# Designing a nanobody against a tail assembly chaperone

The target is a tail assembly chaperone from Pseudonocardiaceae.

Target sequence, possibly a single domain: MARLDKSALLKRQRADKTAEVDLGEGTVTVRGLTRGEVTQARAAARGGGREVQIHAVENHFIAAGMVDPVMTAAEVAEWLENAPAGDGVAVMEAIQELSGMAEGAQKSGVPRT

Starting nanobody, numbered sequentially rather than by an antibody scheme: QVQLVESGGGLVQPGGSLRLSCAASGIISPFYTMGWYRQAPGKQRELVARSSSGGSIKYADSVKGRFTISRDNDKSTVYLQMNSLKPEDTAVYYCNIEYNLLADDDEYSSWGQGTQVTVSS

Computed backbone of the complex, before any changes:
């Protein structure tokens, strides 16, 4: 088996893998995010109310993962506002899968009654 | 805040069936995952089944082949069909919703009050 050395490990700027997502009228190309990029997208949850925070994280996450076309978070927000909800879901889930983001175990305790 | 309304629990004999329902209201993003967890007395809460809004599904090994999760996105409702029930399935079953990117953050998840499922002869 080939062994990765320190130099090879350090050269990586972002995830190598991409995928095409079929949106019916055409495709877009996405990639996975690095840990740093996920952290930055989650940091967008600052300010505003809960809805603004959730949408900001989603828009930044998708924008970071878009390879073709390249989009800003603001452009993603505009796109998702008017697109079929299934288009955004397909793109988001492809980026998450390429990022190796496993579905989480439960994080909270027993629900209150 | 998302509100969850559960129904369908009860008492059944071994080998019986139940169907749980969980309806959500107040969802503000299409990027969510809904599912079912259960907790038996003296045990930790465990995942039973979950389904993302994009259709990804995961089951606990102990329920594969016996339980089926399904969803009606138009009604924001998730169902758990439980067949071939065993005494070890006895637990309080909780519905959960999380926004996908914030699944690790309790502030962005919601739980139902739980519904009791008891499998006893």

All structures and binding outcomes here are computed predictions, and none comes from an experiment.

## CDR2 beside the target's loop

Q: What does R50H do? The binder's R50 forms a salt bridge with target E103 and a hydrogen bond to its backbone.

A: The variant matches the starting design in silico, so the start remains the current lead. H50 only grazes E103, which suggests that these bonds contribute little.

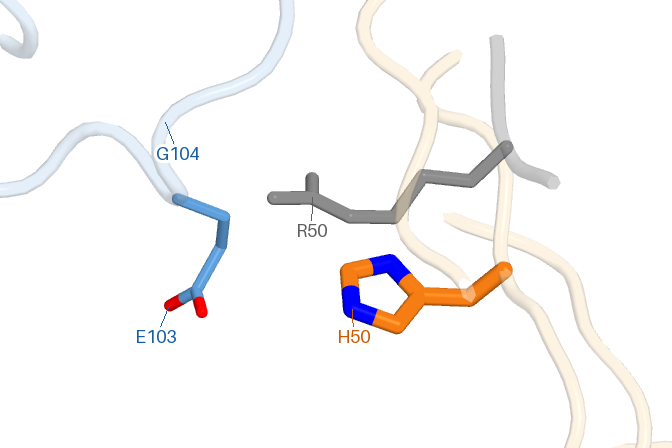
Binder mutation R50H near target E103 and G104, with the old side chain gray, the new one orange and target residues blue. Throughout, dashed lines are the polar contacts of just the one model drawn; some don't hold up in repeat predictions, and the text doesn't count them.

Q: How does R50Q fare, replacing the same E103-bonded arginine with a neutral amide?

A: It also ties in silico and is set aside. Q50 just brushes target E103 and G104. An exposed salt bridge to a loop may gain little over contact with water.

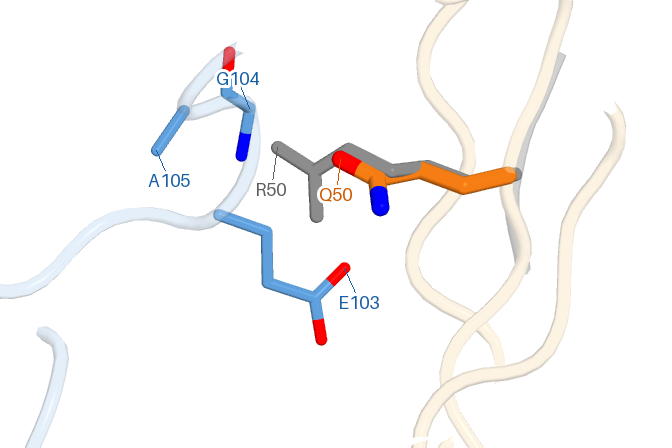
Binder R50Q with target E103, G104 and A105.

## CDR3 and CDR1 against the helices

Q: What comes of L101I? Binder L101 packs against target V57, E58, F61, M92 and Q96, and its backbone hydrogen-bonds to target R42.

A: This variant outperforms the start in silico and becomes the current lead. I101 keeps those contacts and reaches target M101, while binder N100 gains packing and a hydrogen bond with target Q96. Isoleucine's earlier branch may suit this largely hydrophobic patch and settle the neighboring loop.

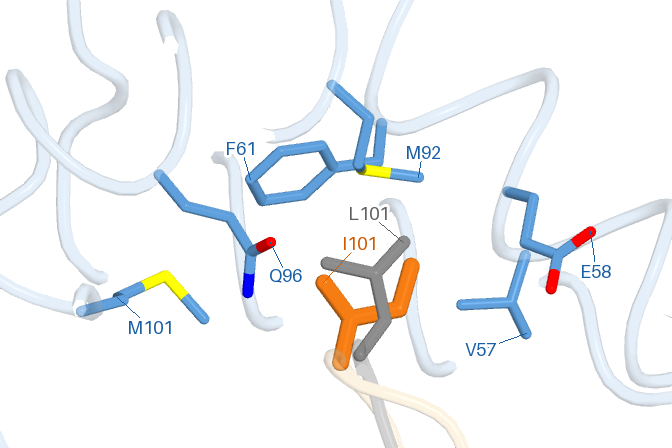
Binder L101I among target V57, E58, F61, M92, Q96 and M101.

Q: And P30R, where the binder's proline rests on target V89?

A: It outperforms the current lead in silico and is carried forward. R30 lies against target H55 and hydrogen-bonds to its backbone, bonds to N59, and holds E58 through a salt bridge and a backbone hydrogen bond. Unlike proline, arginine offers a backbone NH and a long, charged side chain. The new network probably outweighs a lost hydrogen bond between binder Y108 and target Q53.

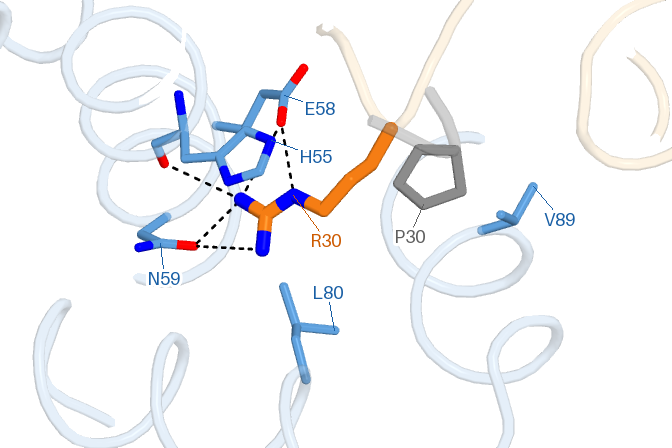
Binder P30R with target H55, E58, N59, L80 and V89.

Q: What happens with R30I+S56N+K58Q? Binder R30 engages target H55, E58 and N59, while binder S56 and K58 only skim target E93 and G104, respectively.

A: The result is level in silico, and the current lead stays. I30 packs on target A85 and V89, N56 hydrogen-bonds to E93, and Q58 grazes E103, G104 and Q106. Binder Y108 regains its bond to target Q53. These gains may offset the lost arginine network, though their shares cannot be separated.

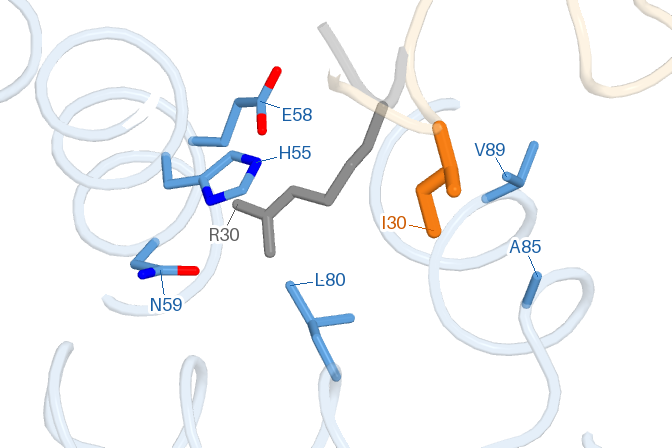
Binder R30I with target H55, E58, N59, L80, A85 and V89.

Q: Does Y108F matter, given that binder Y108 has no consistent target contact in the current lead?

A: In silico it makes no real difference, and it is not kept. F108 settles against target R50 and I54, but binder I101 loses its packing on target Q96. The hydroxyl seems dispensable.

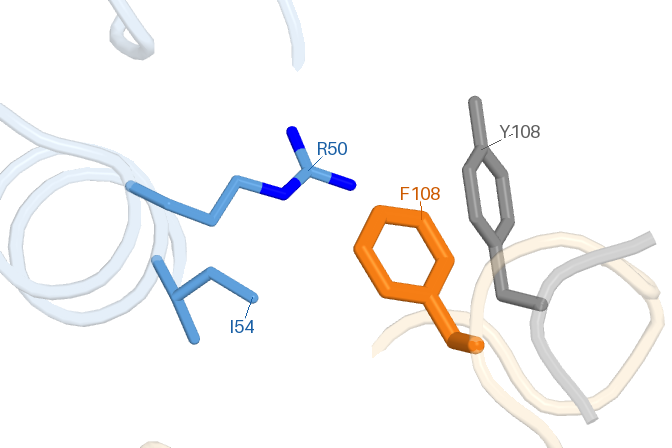
Binder Y108F beside target R50 and I54.

Q: What about L102F, at a binder leucine that leans on target I54?

A: The variant outperforms in silico and takes over as the current lead. F102 spreads across target R42, I54 and V57, although binder I101 loses contact with target Q96 and M101. The broader ring probably covers more nonpolar surface.

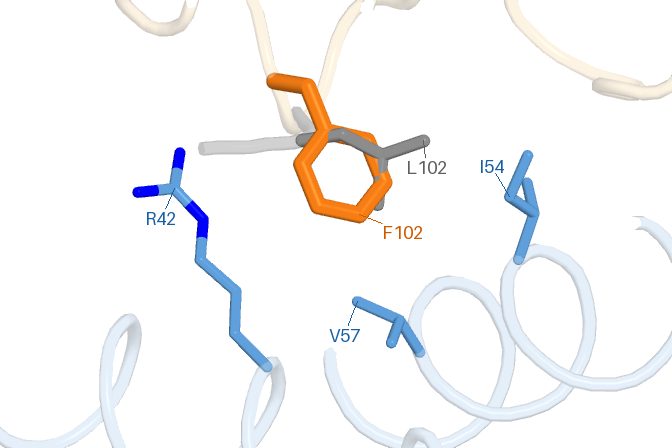
Binder L102F with target R42, I54 and V57.

## Polarity at the helical face

Q: How does I28E do? Binder I28 packs against target R50, E51 and I54, with a backbone hydrogen bond to H55.

A: It underperforms the current lead by a wide margin in silico and is dropped. No reliable pose emerges, so no contacts can explain the result. In this background, losing hydrophobic packing and placing a charge near target E51 may cost too much.

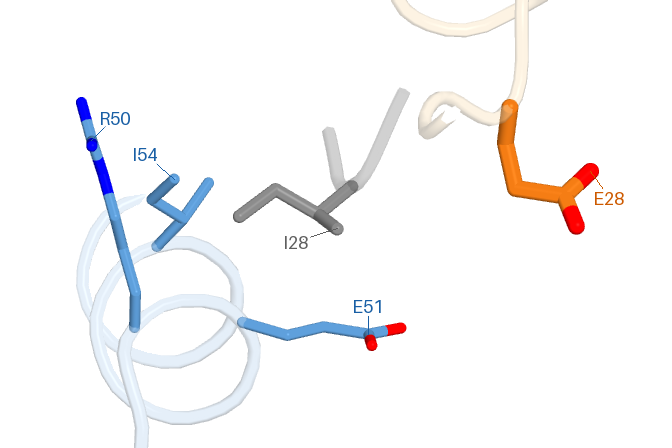
Binder I28E laid onto the earlier pose, with target R50, E51 and I54.

Q: What follows from F31Q? The binder's F31 nestles among target E58, I62, L80, G88, V89 and M92.

A: This variant badly underperforms in silico and is discarded. The prediction cannot place it with confidence. A smaller, polar glutamine is probably a poor filling for this mostly hydrophobic pocket.

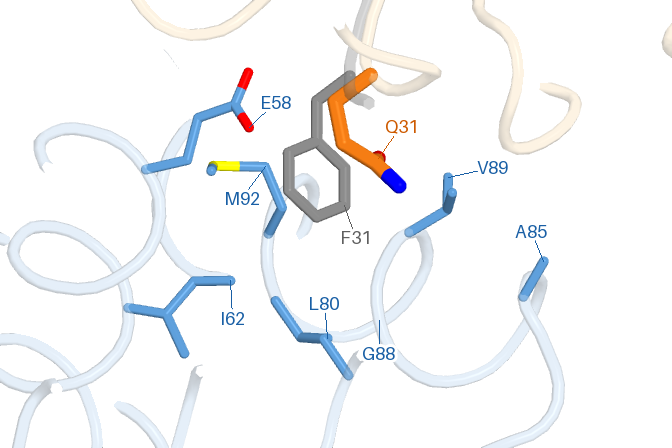
Binder F31Q laid onto the earlier pose, with target E58, I62, L80, A85, G88, V89 and M92.

Q: What does I28E+I101K+F102H do? Binder I28 touches target R50, E51, I54 and H55; I101 touches R42, V57, E58, F61 and M92; and F102 touches R42, I54 and V57.

A: It underperforms heavily in silico, leaving the current lead in place. The binding mode is uncertain. Making all these hydrophobic residues polar likely weakens the packing, but I28E alone already gives a large drop in this background, so the other mutations cannot be judged.

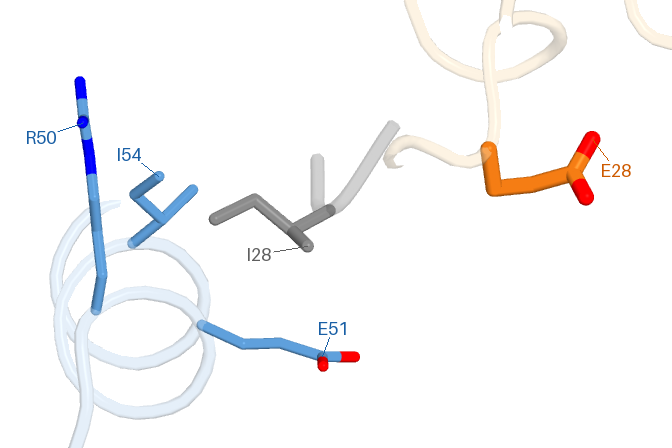
Binder I28E from the combined variant, laid onto the earlier pose with target R50, E51 and I54.

Q: And I101D alone, where the binder's isoleucine sits on target V57, E58, F61 and M92 and bonds to R42 through its backbone?

A: In silico it underperforms severely and is not kept. No dependable pose is found. Aspartate would have to shed water against a nonpolar patch next to the like-charged target E58, which is probably costly.

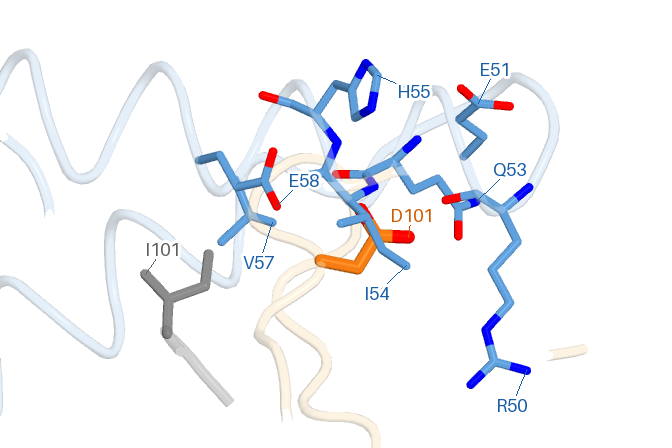
Binder I101D laid onto the earlier pose, with target R50, E51, Q53, I54, H55, V57 and E58.

## CDR2 at the acidic helix, with the other loops

Q: What is the effect of S56G, at a binder serine that just reaches target E93?

A: Performance holds steady in silico, and the current lead is unchanged. G56 makes no lasting contact. Binder E98 loses its packing on target K107, and binder E107 its backbone bond to target R50. The serine apparently adds little.

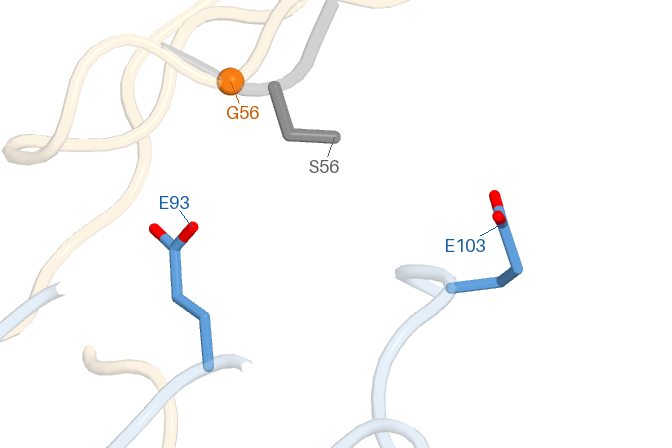
Binder S56G near target E93 and E103.

Q: How does S52I+I101N+F102W turn out? Binder S52 hydrogen-bonds to target E93, while I101 and F102 between them cover target R42, I54, V57, E58, F61 and M92.

A: It greatly underperforms in silico and is dropped. The pose shifts: I52 touches E93 without a hydrogen bond, N101 touches only target M101, and W102 takes over contacts with R42, V57, E58 and F61. Binder G54 and N100 lose their bonds to target E93 and Q96, and binder E98 no longer packs on target K107. A polar residue at binder position 101 is a plausible cause, but any of the mutations could contribute.

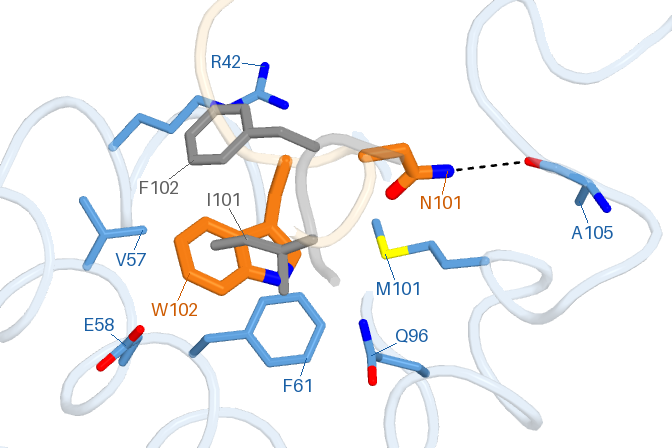
Binder I101N and F102W, with the old binder laid onto the new pose, near target R42, V57, E58, F61, Q96, M101 and A105.

Q: What about I28E+S52T+S56R? Binder I28 contacts target R50, E51, I54 and H55, while S52 hydrogen-bonds to target E93 and S56 grazes it.

A: The combination outperforms in silico and becomes the current lead. E28 keeps the old contacts and adds a salt bridge to target R50. T52 retains the E93 hydrogen bond and packs there too, and R56 forms salt bridges with target E93 and E97. Binder E98 loses its packing on target K107.

Since I28E alone is strongly unfavorable, its effect depends on context. A firmer CDR2 hold on the acidic helix may stabilize a pose in which E28 can pair with target R50, though neither CDR2 mutation is tested alone.

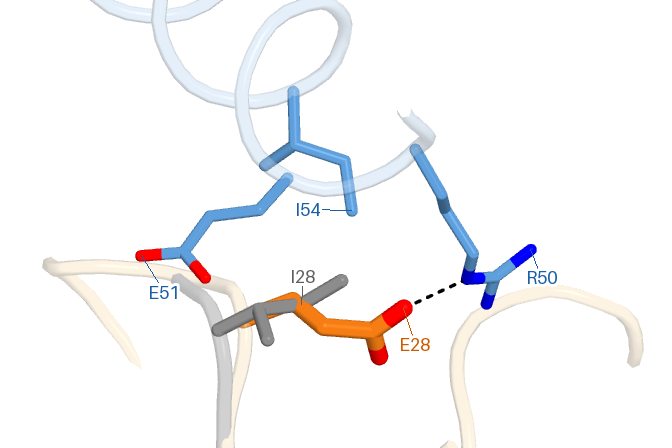
Binder I28E with target R50, E51 and I54.

## Polar contacts and aromatic side chains

Q: What does S29N change? The binder's S29 hydrogen-bonds to target E58.

A: The variant underperforms the current lead sharply in silico and is set aside. N29 keeps the bond and touches target I54, but binder Y99 and Y108 come off I54, and binder N100 loses its backbone bond to target Q96. The larger side chain may crowd the site and displace CDR3.

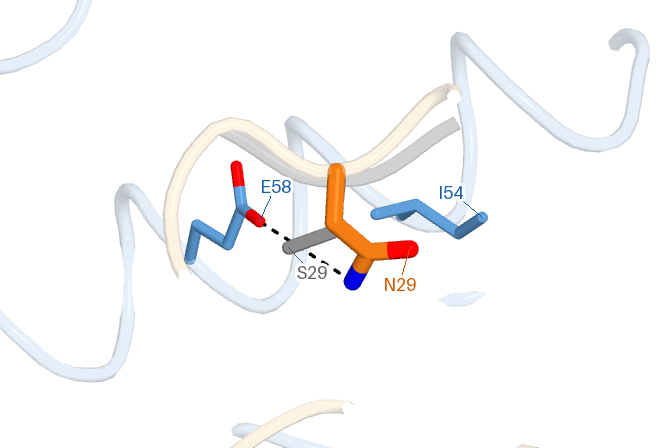
Binder S29N with target I54 and E58.

Q: How does F31Y+R50Y+Y108I fare? Binder F31 fills the pocket around target I62, L80, V89 and M92, binder R50 rests on target E103, and binder Y108 lies on target R50 and I54.

A: It underperforms by a long way in silico and is not adopted. The prediction gives no trustworthy pose. Earlier mutations at binder positions 50 and 108 are tolerated, so a buried hydroxyl at position 31 is a reasonable suspect, though this variant does not isolate it.

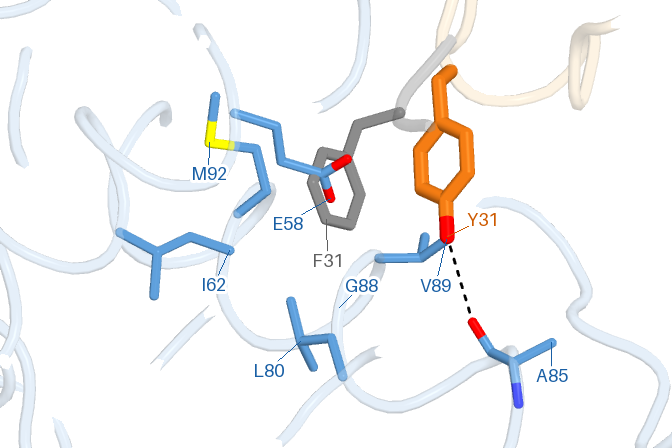
Binder F31Y with target E58, I62, L80, A85, G88, V89 and M92.

Q: What happens with E98H, at a binder glutamate that forms a salt bridge with target K107?

A: In silico the variant underperforms by a large margin, so the current lead stands. H98 finds no stable partner, the pose moves, and binder R30 loses its hold on target H55 and its backbone bond to E58. The salt bridge may help orient the whole nanobody.

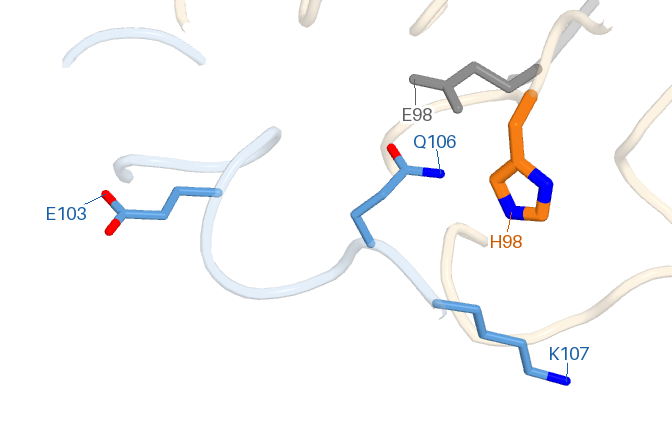
Binder E98H near target E103, Q106 and K107.

## The resulting design

The best design carries I28E+P30R+S52T+S56R+L101I+L102F. It far outperforms the start in silico, and its interface is predicted with confidence.

Its sequence is: QVQLVESGGGLVQPGGSLRLSCAASGIESRFYTMGWYRQAPGKQRELVARSTSGGRIKYADSVKGRFTISRDNDKSTVYLQMNSLKPEDTAVYYCNIEYNIFADDDEYSSWGQGTQVTVSS

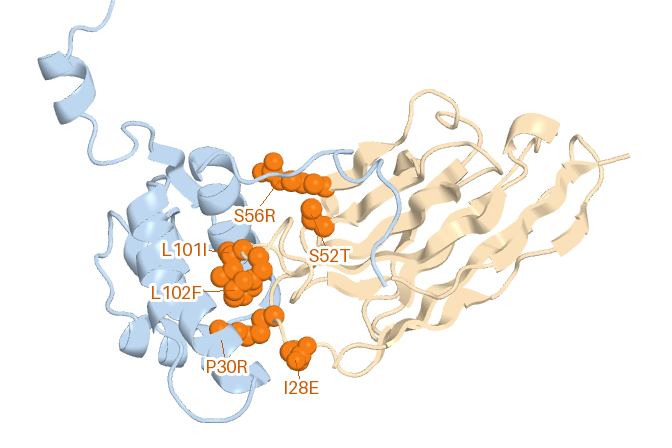
The final complex, with the target pale blue, the binder pale orange and side chains that differ from the start as orange spheres.

## What the target wants

The predictions favor a hydrophobic center. Binder F31 fills the pocket of target I62, L80, V89 and M92, binder I101 covers target V57, F61 and M92, and an aromatic ring at binder position 102 lies over target I54 and V57.

Around that center, they favor complementary charges: binder R30 against target E58, binder R56 against target E93 and E97, and binder E98 against target K107. Small hydroxyl side chains suit binder positions 29 and 52, bonding to target E58 and E93, respectively. Binder E28 pairs with target R50, but is favored only alongside S52T+S56R. Binder positions 50 and 108 tolerate some change.

The predictions argue against polar or charged side chains at binder positions 31 and 101, extra bulk at 29, and loss of the negative charge at 98.